Tuning a minibinder against an MmcQ/YjbR family protein

The target is a DNA-binding protein of the MmcQ/YjbR family, from Bacilli.

Target sequence: MVTREKVFAFVEENYNVTPDYPWKTYSNYAALRHNNNEKWFGLIMDITKDKLGLTGYEKIDVLNLKVRKEFIGPLRQKKGIYQAYHMDKSNWVSINLSEVNSMNQIKDLVAESYELTM

The site lies mostly in loops, where aromatic and other nonpolar side chains mix with polar and charged ones. Facing it is a helical minibinder of 65 residues.

Starting binder sequence: SVEDLTPEQEAILMLIQIAFGGDESVETVLDYLQQAPRLGITAEQLHNDAFLDEVLREYAERAAQ

Modelled complex:
Amino acid sequence: MVTREKVFAFVEENYNVTPDYPWKTYSNYAALRHNNNEKWFGLIMDITKDKLGLTGYEKIDVLNLKVRKEFIGPLRQKKGIYQAYHMDKSNWVSINLSEVNSMNQIKDLVAESYELTM
Amino acid sequence: SVEDLTPEQEAILMLIQIAFGGDESVETVLDYLQQAPRLGITAEQLHNDAFLDEVLREYAERAAQ
């Protein structure tokens, strides 16, 4: 399964990005920003899984990524990909990292979000 | 300033920033917080979609001015 640490390692290796923690109260919410314009291409939040419409209250890490609008429907049919929590649901999706087996399964989505937010 | 925010005000700042994908300036959001009739949000309200939609709608209307 993918952890937030694996996501952080991936973006550091590929984009020279380290996580930013913008809020004191929500100290585990991590923003992934472009170095040149500080726009977010990802956001990791620790939430209870009922917030994605799943049964139970287990804490999970979700990764919000920007995607092309026409792919929202097809992407949300894939295992582990949900309607965006808090973010604009027409341009973002939420990925439950505990349902992803490897970074290879999401690396292209991370790259696409990076390019869409340039 | 951002460092002077209560946890409840920070929650509203966070929600607005998240809703716009981090694209809103902190200054614009702080201006809204100073003028808004709701100066804080409880943990229960943070997860209330109808309440959040109202806050975001009010913010967008003020920010467009």

On the target, the site includes a loop running from Pro22 to Tyr26, another from Ala84 to Lys89, and residues such as Tyr29, Trp40, Leu43 and Trp92. Each variant makes one edit to the working design, the best binder so far, and is judged against it. All structures and outcomes are computed rather than measured, with each effect drawn from a comparison of predicted interfaces.

1. Problem: What does F51Y do by adding a hydroxyl to a ring in the binder's helix 4? Solution: The variant ranks about the same, and the working design is unchanged. Neither ring holds a steady contact with the target, so the hydroxyl probably has no partner there. Elsewhere, target His86 trades its contact with binder Leu15 for one with Leu46.

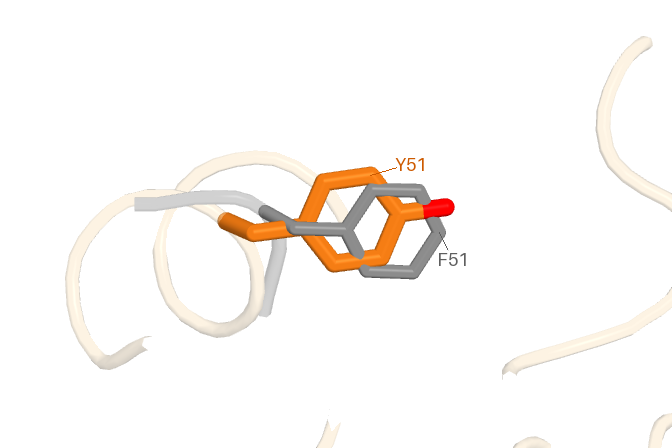
F51Y, with the old side chain in gray and the new in orange; target residues, blue in close-ups, are too distant to appear here. Each close-up shows one of several predicted models, with close polar atoms joined by dashes; only those that persist from model to model count as bonds in the text.

2. Problem: How does E10D, which shortens an acidic side chain in helix 1, affect the complex? Solution: Predicted affinity is essentially unchanged, and Glu10 stays. Like glutamate, aspartate lies against target Trp23 and Lys24 and hydrogen-bonds to Thr25 and to the backbone of Lys24 and Thr25. The shorter carboxylate appears to do the same job in this design.

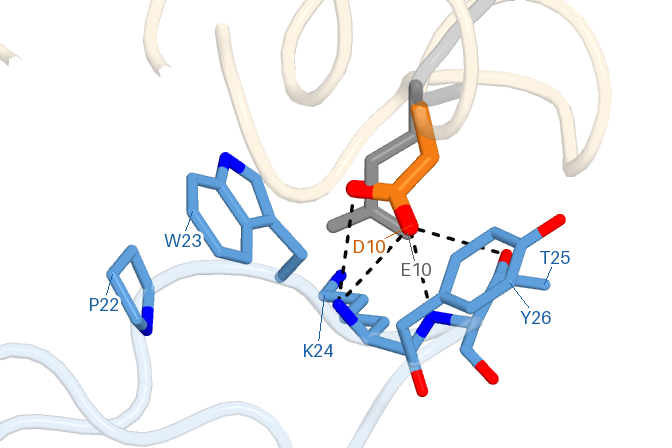
E10D beside target Pro22, Trp23, Lys24, Thr25 and Tyr26.

3. Problem: What follows when A19G removes a methyl group from helix 1? Solution: The predicted gain is large, and Gly19 enters the working design. Both alanine and glycine only graze target His86 and Asp88, but other contacts change. Binder His47 leaves target Lys51 and Tyr85 to rest against and hydrogen-bond with Tyr26, while binder Asp49 gains a hydrogen bond to the backbone of target His86. Removing the methyl may let the binder settle more favorably around that loop.

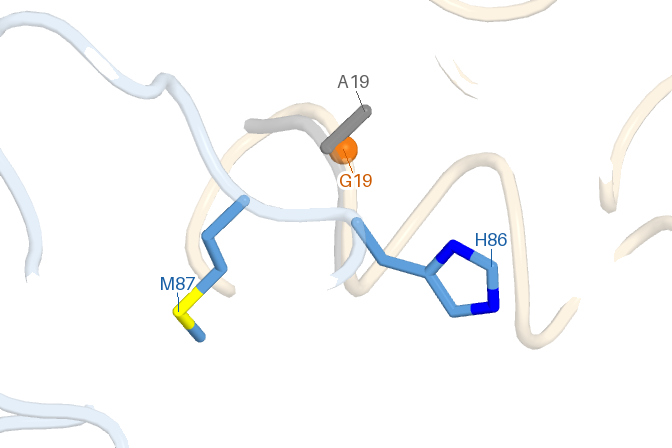
A19G with target His86 and Met87.

4. Problem: L52E puts a charge in place of a leucine in helix 4; how does it fare? Solution: Computed binding goes down, so Leu52 remains. Glutamate keeps leucine's contact with target His86 and adds a hydrogen bond to it. However, binder His47 loses its hold on target Tyr26, and binder Ile18 loses target Tyr29. The new bond probably cannot repay those losses and the cost of drawing a charge partly out of water.

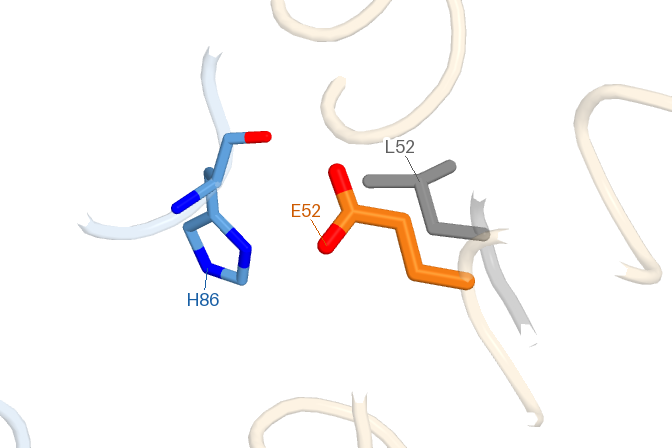
L52E next to target His86.

5. Problem: What happens when H47A trims a histidine in helix 3 to a methyl? Solution: The variant ranks lower and is set aside. Binder His47 hydrogen-bonds to target Tyr26 and His86 and leans on the Tyr26 ring, linking the site's main loops. Alanine makes no lasting contact, which suggests that this bridge helps hold the complex together.

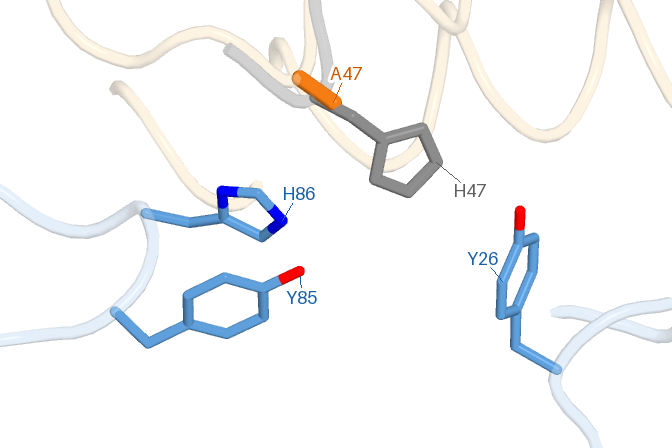
H47A with target Tyr26, Tyr85 and His86.

6. Problem: How does P37L, replacing a proline in helix 2 with leucine, compare? Solution: Predicted affinity is higher, and Leu37 is carried forward. Neither residue steadily touches the target, so contacts do not explain the result. Proline lacks the backbone NH used in helical hydrogen bonding, and leucine may simply support the binder's fold better.

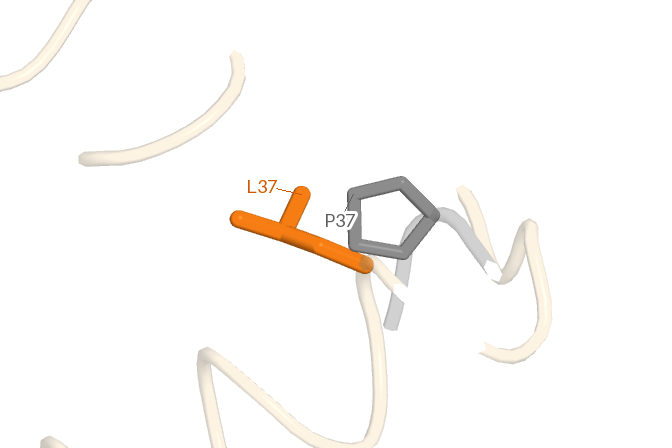
P37L, with no target residue near enough to draw.

7. Problem: What comes of P7D, which exchanges a proline in helix 1 for aspartate? Solution: Computed binding holds about level, and Pro7 is retained. Proline only brushes target Thr25, whereas aspartate hydrogen-bonds to it. Such a bond may merely replace one with water, leaving little net benefit.

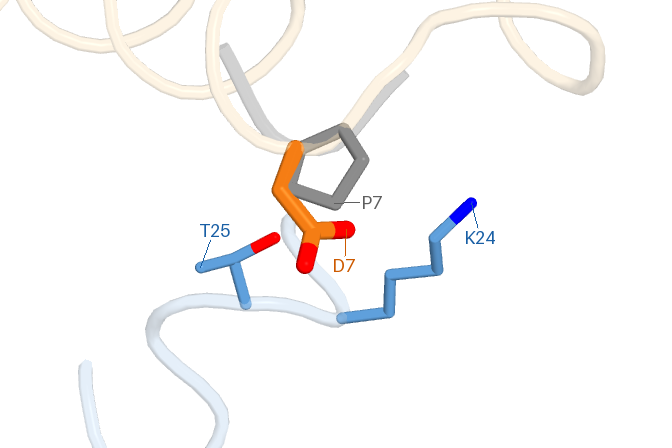
P7D near target Lys24 and Thr25.

8. Problem: M14L swaps one nonpolar side chain for another in helix 1; what is the effect? Solution: The edit is predicted to destabilize the complex greatly, and Met14 stays. Both residues contact target Trp23, Tyr26 and Tyr29. With leucine, though, binder Ile18 parts from target Trp23 and Tyr29, and binder His47 loses its hydrogen bond to target Tyr26. Flexible, unbranched methionine probably fits among these rings in a way that branched leucine cannot without disturbing its neighbors.

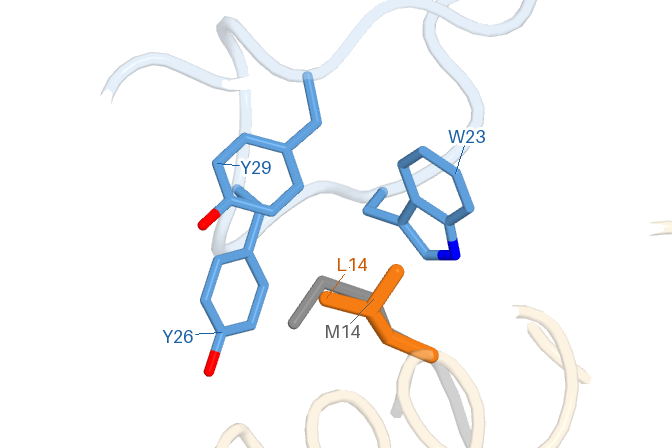
M14L among target Trp23, Tyr26 and Tyr29.

9. Problem: Where does L52T, placing a small polar residue in helix 4, rank? Solution: It ranks far lower and is dropped. Leu52 lightly touches target His86 in the working design, while threonine has no steady partner. Binder Asp49 also loses its bond to the His86 backbone, and binder His47 no longer rests against target Tyr26. Together with L52E, this suggests that leucine helps position the surrounding binder residues.

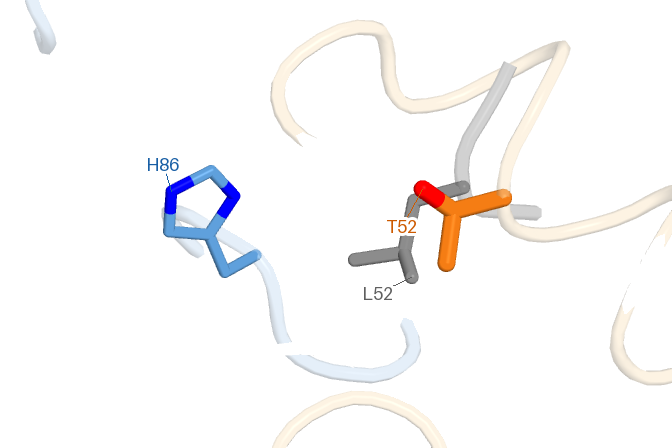
L52T beside target His86.

10. Problem: What does L13F do by bringing an aromatic ring into helix 1? Solution: Computed binding goes up, and Phe13 joins the working design. Leucine has no consistent target contact, but phenylalanine just reaches target Trp23. Binder Leu52 also settles against target His86. The larger ring may extend the nonpolar face a little, although so light a touch is an uncertain explanation.

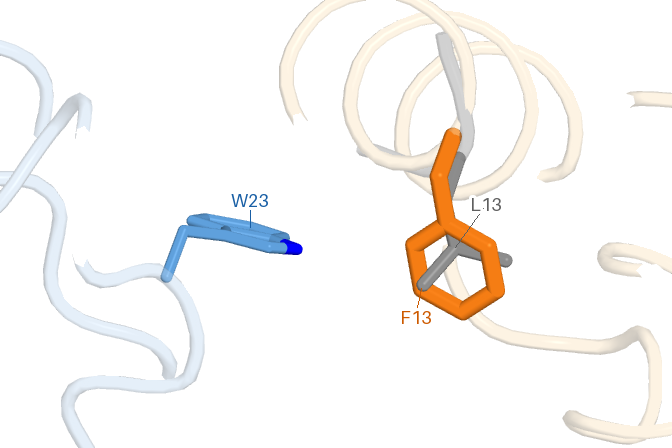
L13F near target Trp23.

11. Problem: How does the complex respond to H47K, which puts a long, positive side chain in helix 3? Solution: The result is a large predicted loss, so His47 is kept. Lysine maintains none of histidine's contacts with target Tyr26 and His86. The binder shifts on the target, and its Asp49 loses the bond to the His86 backbone. As with alanine, the likely missing feature is a compact ring that can both pack and hydrogen-bond between the loops.

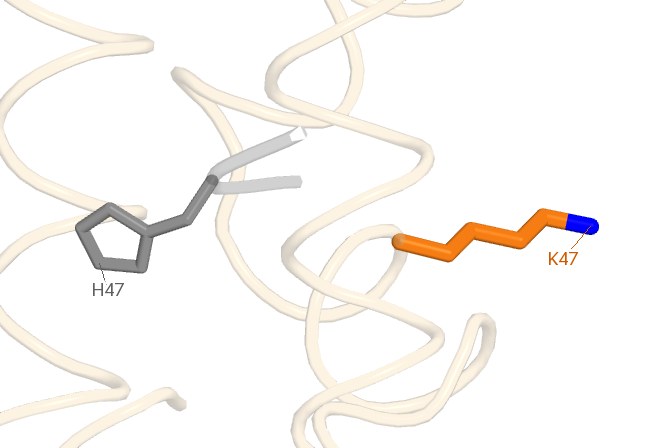
H47K, with the old binder laid onto the new pose and no target residue close enough to draw.

12. Problem: What is the effect of E10T, a change to a short, neutral side chain in helix 1? Solution: The variant ranks far lower and is not adopted. It cannot be placed on the target with confidence, so its contacts are unknown. Glu10 hydrogen-bonds to the backbone of target Lys24 and Thr25, and threonine probably lacks the reach and charge to take over.

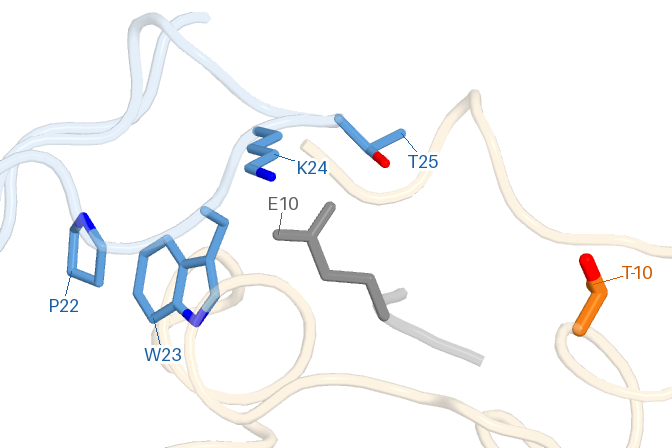
E10T laid onto the earlier design's pose, with target Pro22, Trp23, Lys24 and Thr25.

13. Problem: G22S gives a glycine in a binder loop a small side chain; what follows? Solution: Predicted affinity is much lower, and Gly22 remains. Glycine only skims target Trp40, whereas serine presses against target Met87 and Trp92. The binder moves, separating its Glu10, Gln17 and Ile18 from target Trp23, Trp40 and Tyr29, respectively, while forming other contacts. The loop may need glycine's small size or backbone freedom.

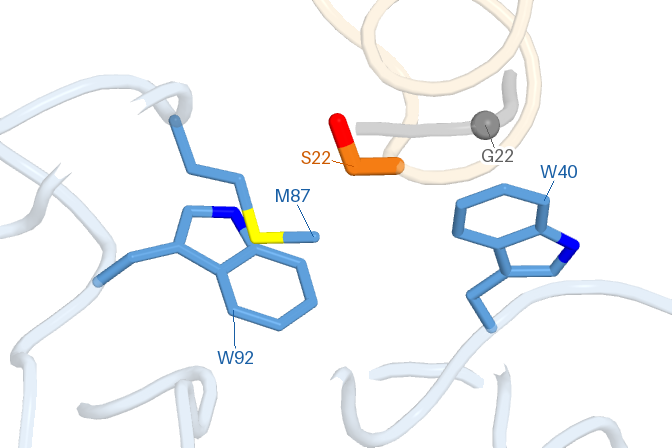
G22S with target Trp40, Met87 and Trp92.

14. Problem: What happens when D49N turns a carboxylate in helix 4 into an amide? Solution: Computed binding falls sharply, and Asp49 stays. Asparagine preserves the hydrogen bonds to target His86 and still touches target Lys89, but it loses the salt bridge with Lys89 and the close packing against His86. Because the two side chains are so alike in shape, the missing charge is the likeliest cause.

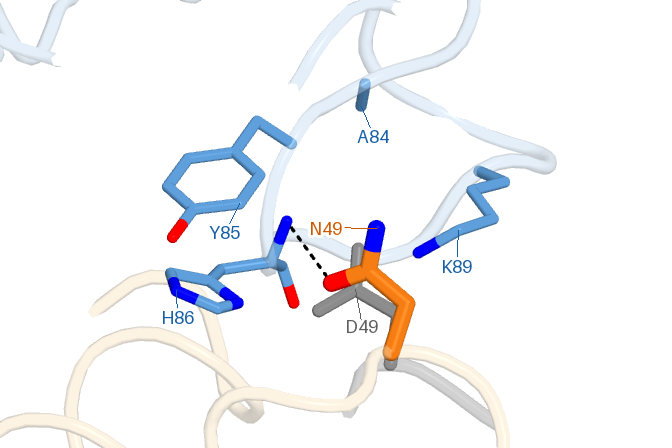
D49N with target Ala84, Tyr85, His86 and Lys89.

15. Problem: How does E10G, removing a helix 1 side chain altogether, compare? Solution: It brings a large predicted loss and is discarded. No reliable arrangement of the complex emerges. Glycine has no side chain to replace the hydrogen bonds from Glu10 to target Lys24 and Thr25, and it may loosen the helix too. Like E10T, this points to a need for the carboxylate.

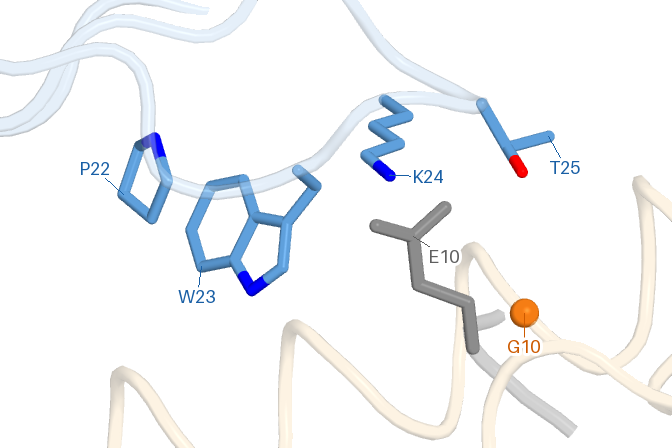
E10G overlaid on the earlier design's pose, beside target Pro22, Trp23, Lys24 and Thr25.

16. Problem: What does E10D do now that the working design carries Gly19, Leu37 and Phe13? Solution: This time the variant ranks lower, and Glu10 is retained. Aspartate reproduces glutamate's contacts with target Trp23, Lys24 and Thr25, and binder Glu3, Pro7 and Phe13 even gain contacts with that loop. The contacts therefore do not explain the drop. Perhaps the shorter reach, tolerable in the starting design, carries a cost once the rest of the interface sits differently.

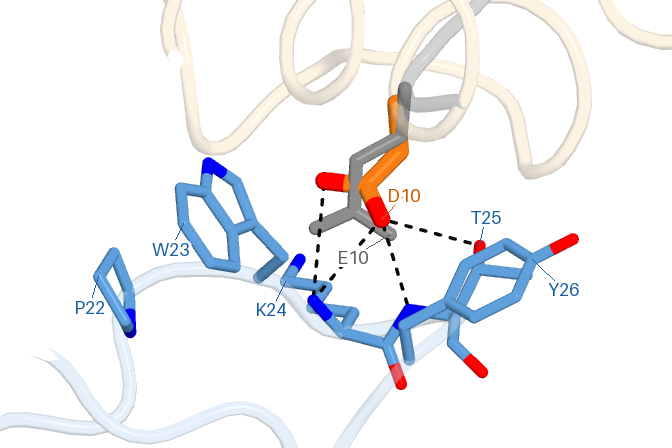
E10D with target Pro22, Trp23, Lys24, Thr25 and Tyr26.

17. Problem: M14W introduces a large aromatic side chain into helix 1; how does it fare? Solution: Predicted affinity is far lower, so Met14 is kept. The variant's position on the target is too uncertain to assign contacts. Methionine nestles among target Trp23, Tyr26 and Tyr29, where a rigid indole is probably too bulky. Along with M14L, this suggests that the pocket selects for shape as well as nonpolar character.

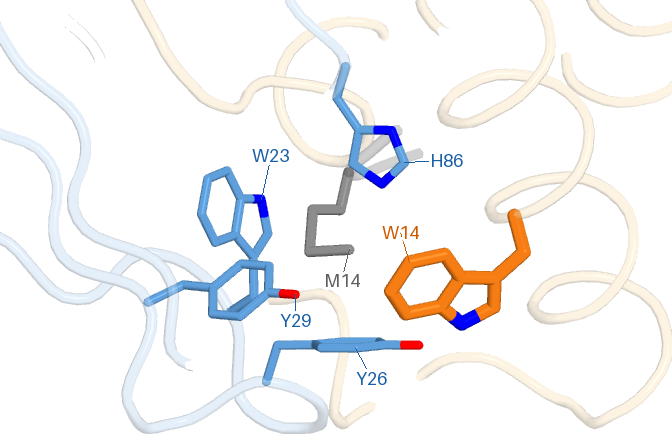
M14W laid onto the earlier design's pose, with target Trp23, Tyr26, Tyr29 and His86.

18. Problem: What comes of G22W, which places tryptophan in a binder loop? Solution: The edit is predicted to destabilize the complex severely, and Gly22 stays. Tryptophan lies against target Trp40, which glycine only grazes, and binder Ala11 gains contact with target Tyr26. These added contacts do not account for the loss. Since serine also ranks far lower, a side chain here may crowd the site or strain the loop.

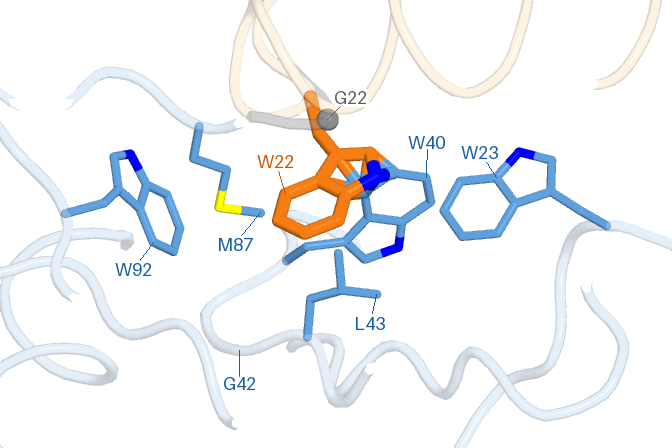
G22W with target Trp23, Trp40, Gly42, Leu43, Met87 and Trp92.

The best design overall is variant 10, which combines A19G, P37L and L13F. It ranks far higher than the start, and its interface is predicted with confidence.

Final binder sequence: SVEDLTPEQEAIFMLIQIGFGGDESVETVLDYLQQALRLGITAEQLHNDAFLDEVLREYAERAAQ

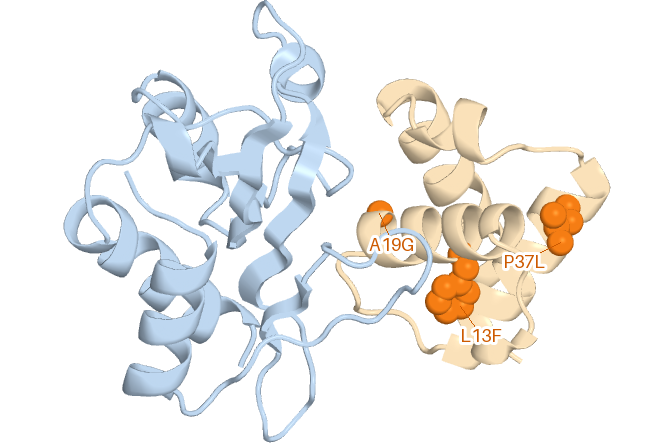
The whole final complex, with the target in pale blue, the binder in pale orange and the side chains that differ from the start as orange spheres.

For this target, the predictions favor a binder whose helix 1 pairs an acidic anchor with a closely fitted nonpolar face. Position 10 needs a carboxylate, preferably glutamate, for target Lys24 and Thr25. Position 14 suits a slender methionine among target Trp23, Tyr26 and Tyr29. Binder Leu15, Gln17 and Ile18 are untested but complete this face in the model: Leu15 meets target His86, Gln17 hydrogen-bonds to target Trp23, and Ile18 sits in a broad, largely nonpolar patch that includes target Trp40, Leu43 and Met87.

Around target His86, the predictions favor a histidine at binder position 47 to bridge to target Tyr26, an aspartate at 49 to pair with target Lys89, and a leucine at 52. They also favor glycine at 19 and 22, phenylalanine at 13 and leucine over proline at 37, although these binder residues touch the target lightly or not at all. They argue against neutralizing positions 10 or 49, branching or bulk at 14, losing the ring at 47, polar residues at 52, and a side chain at 22, even when it adds contacts.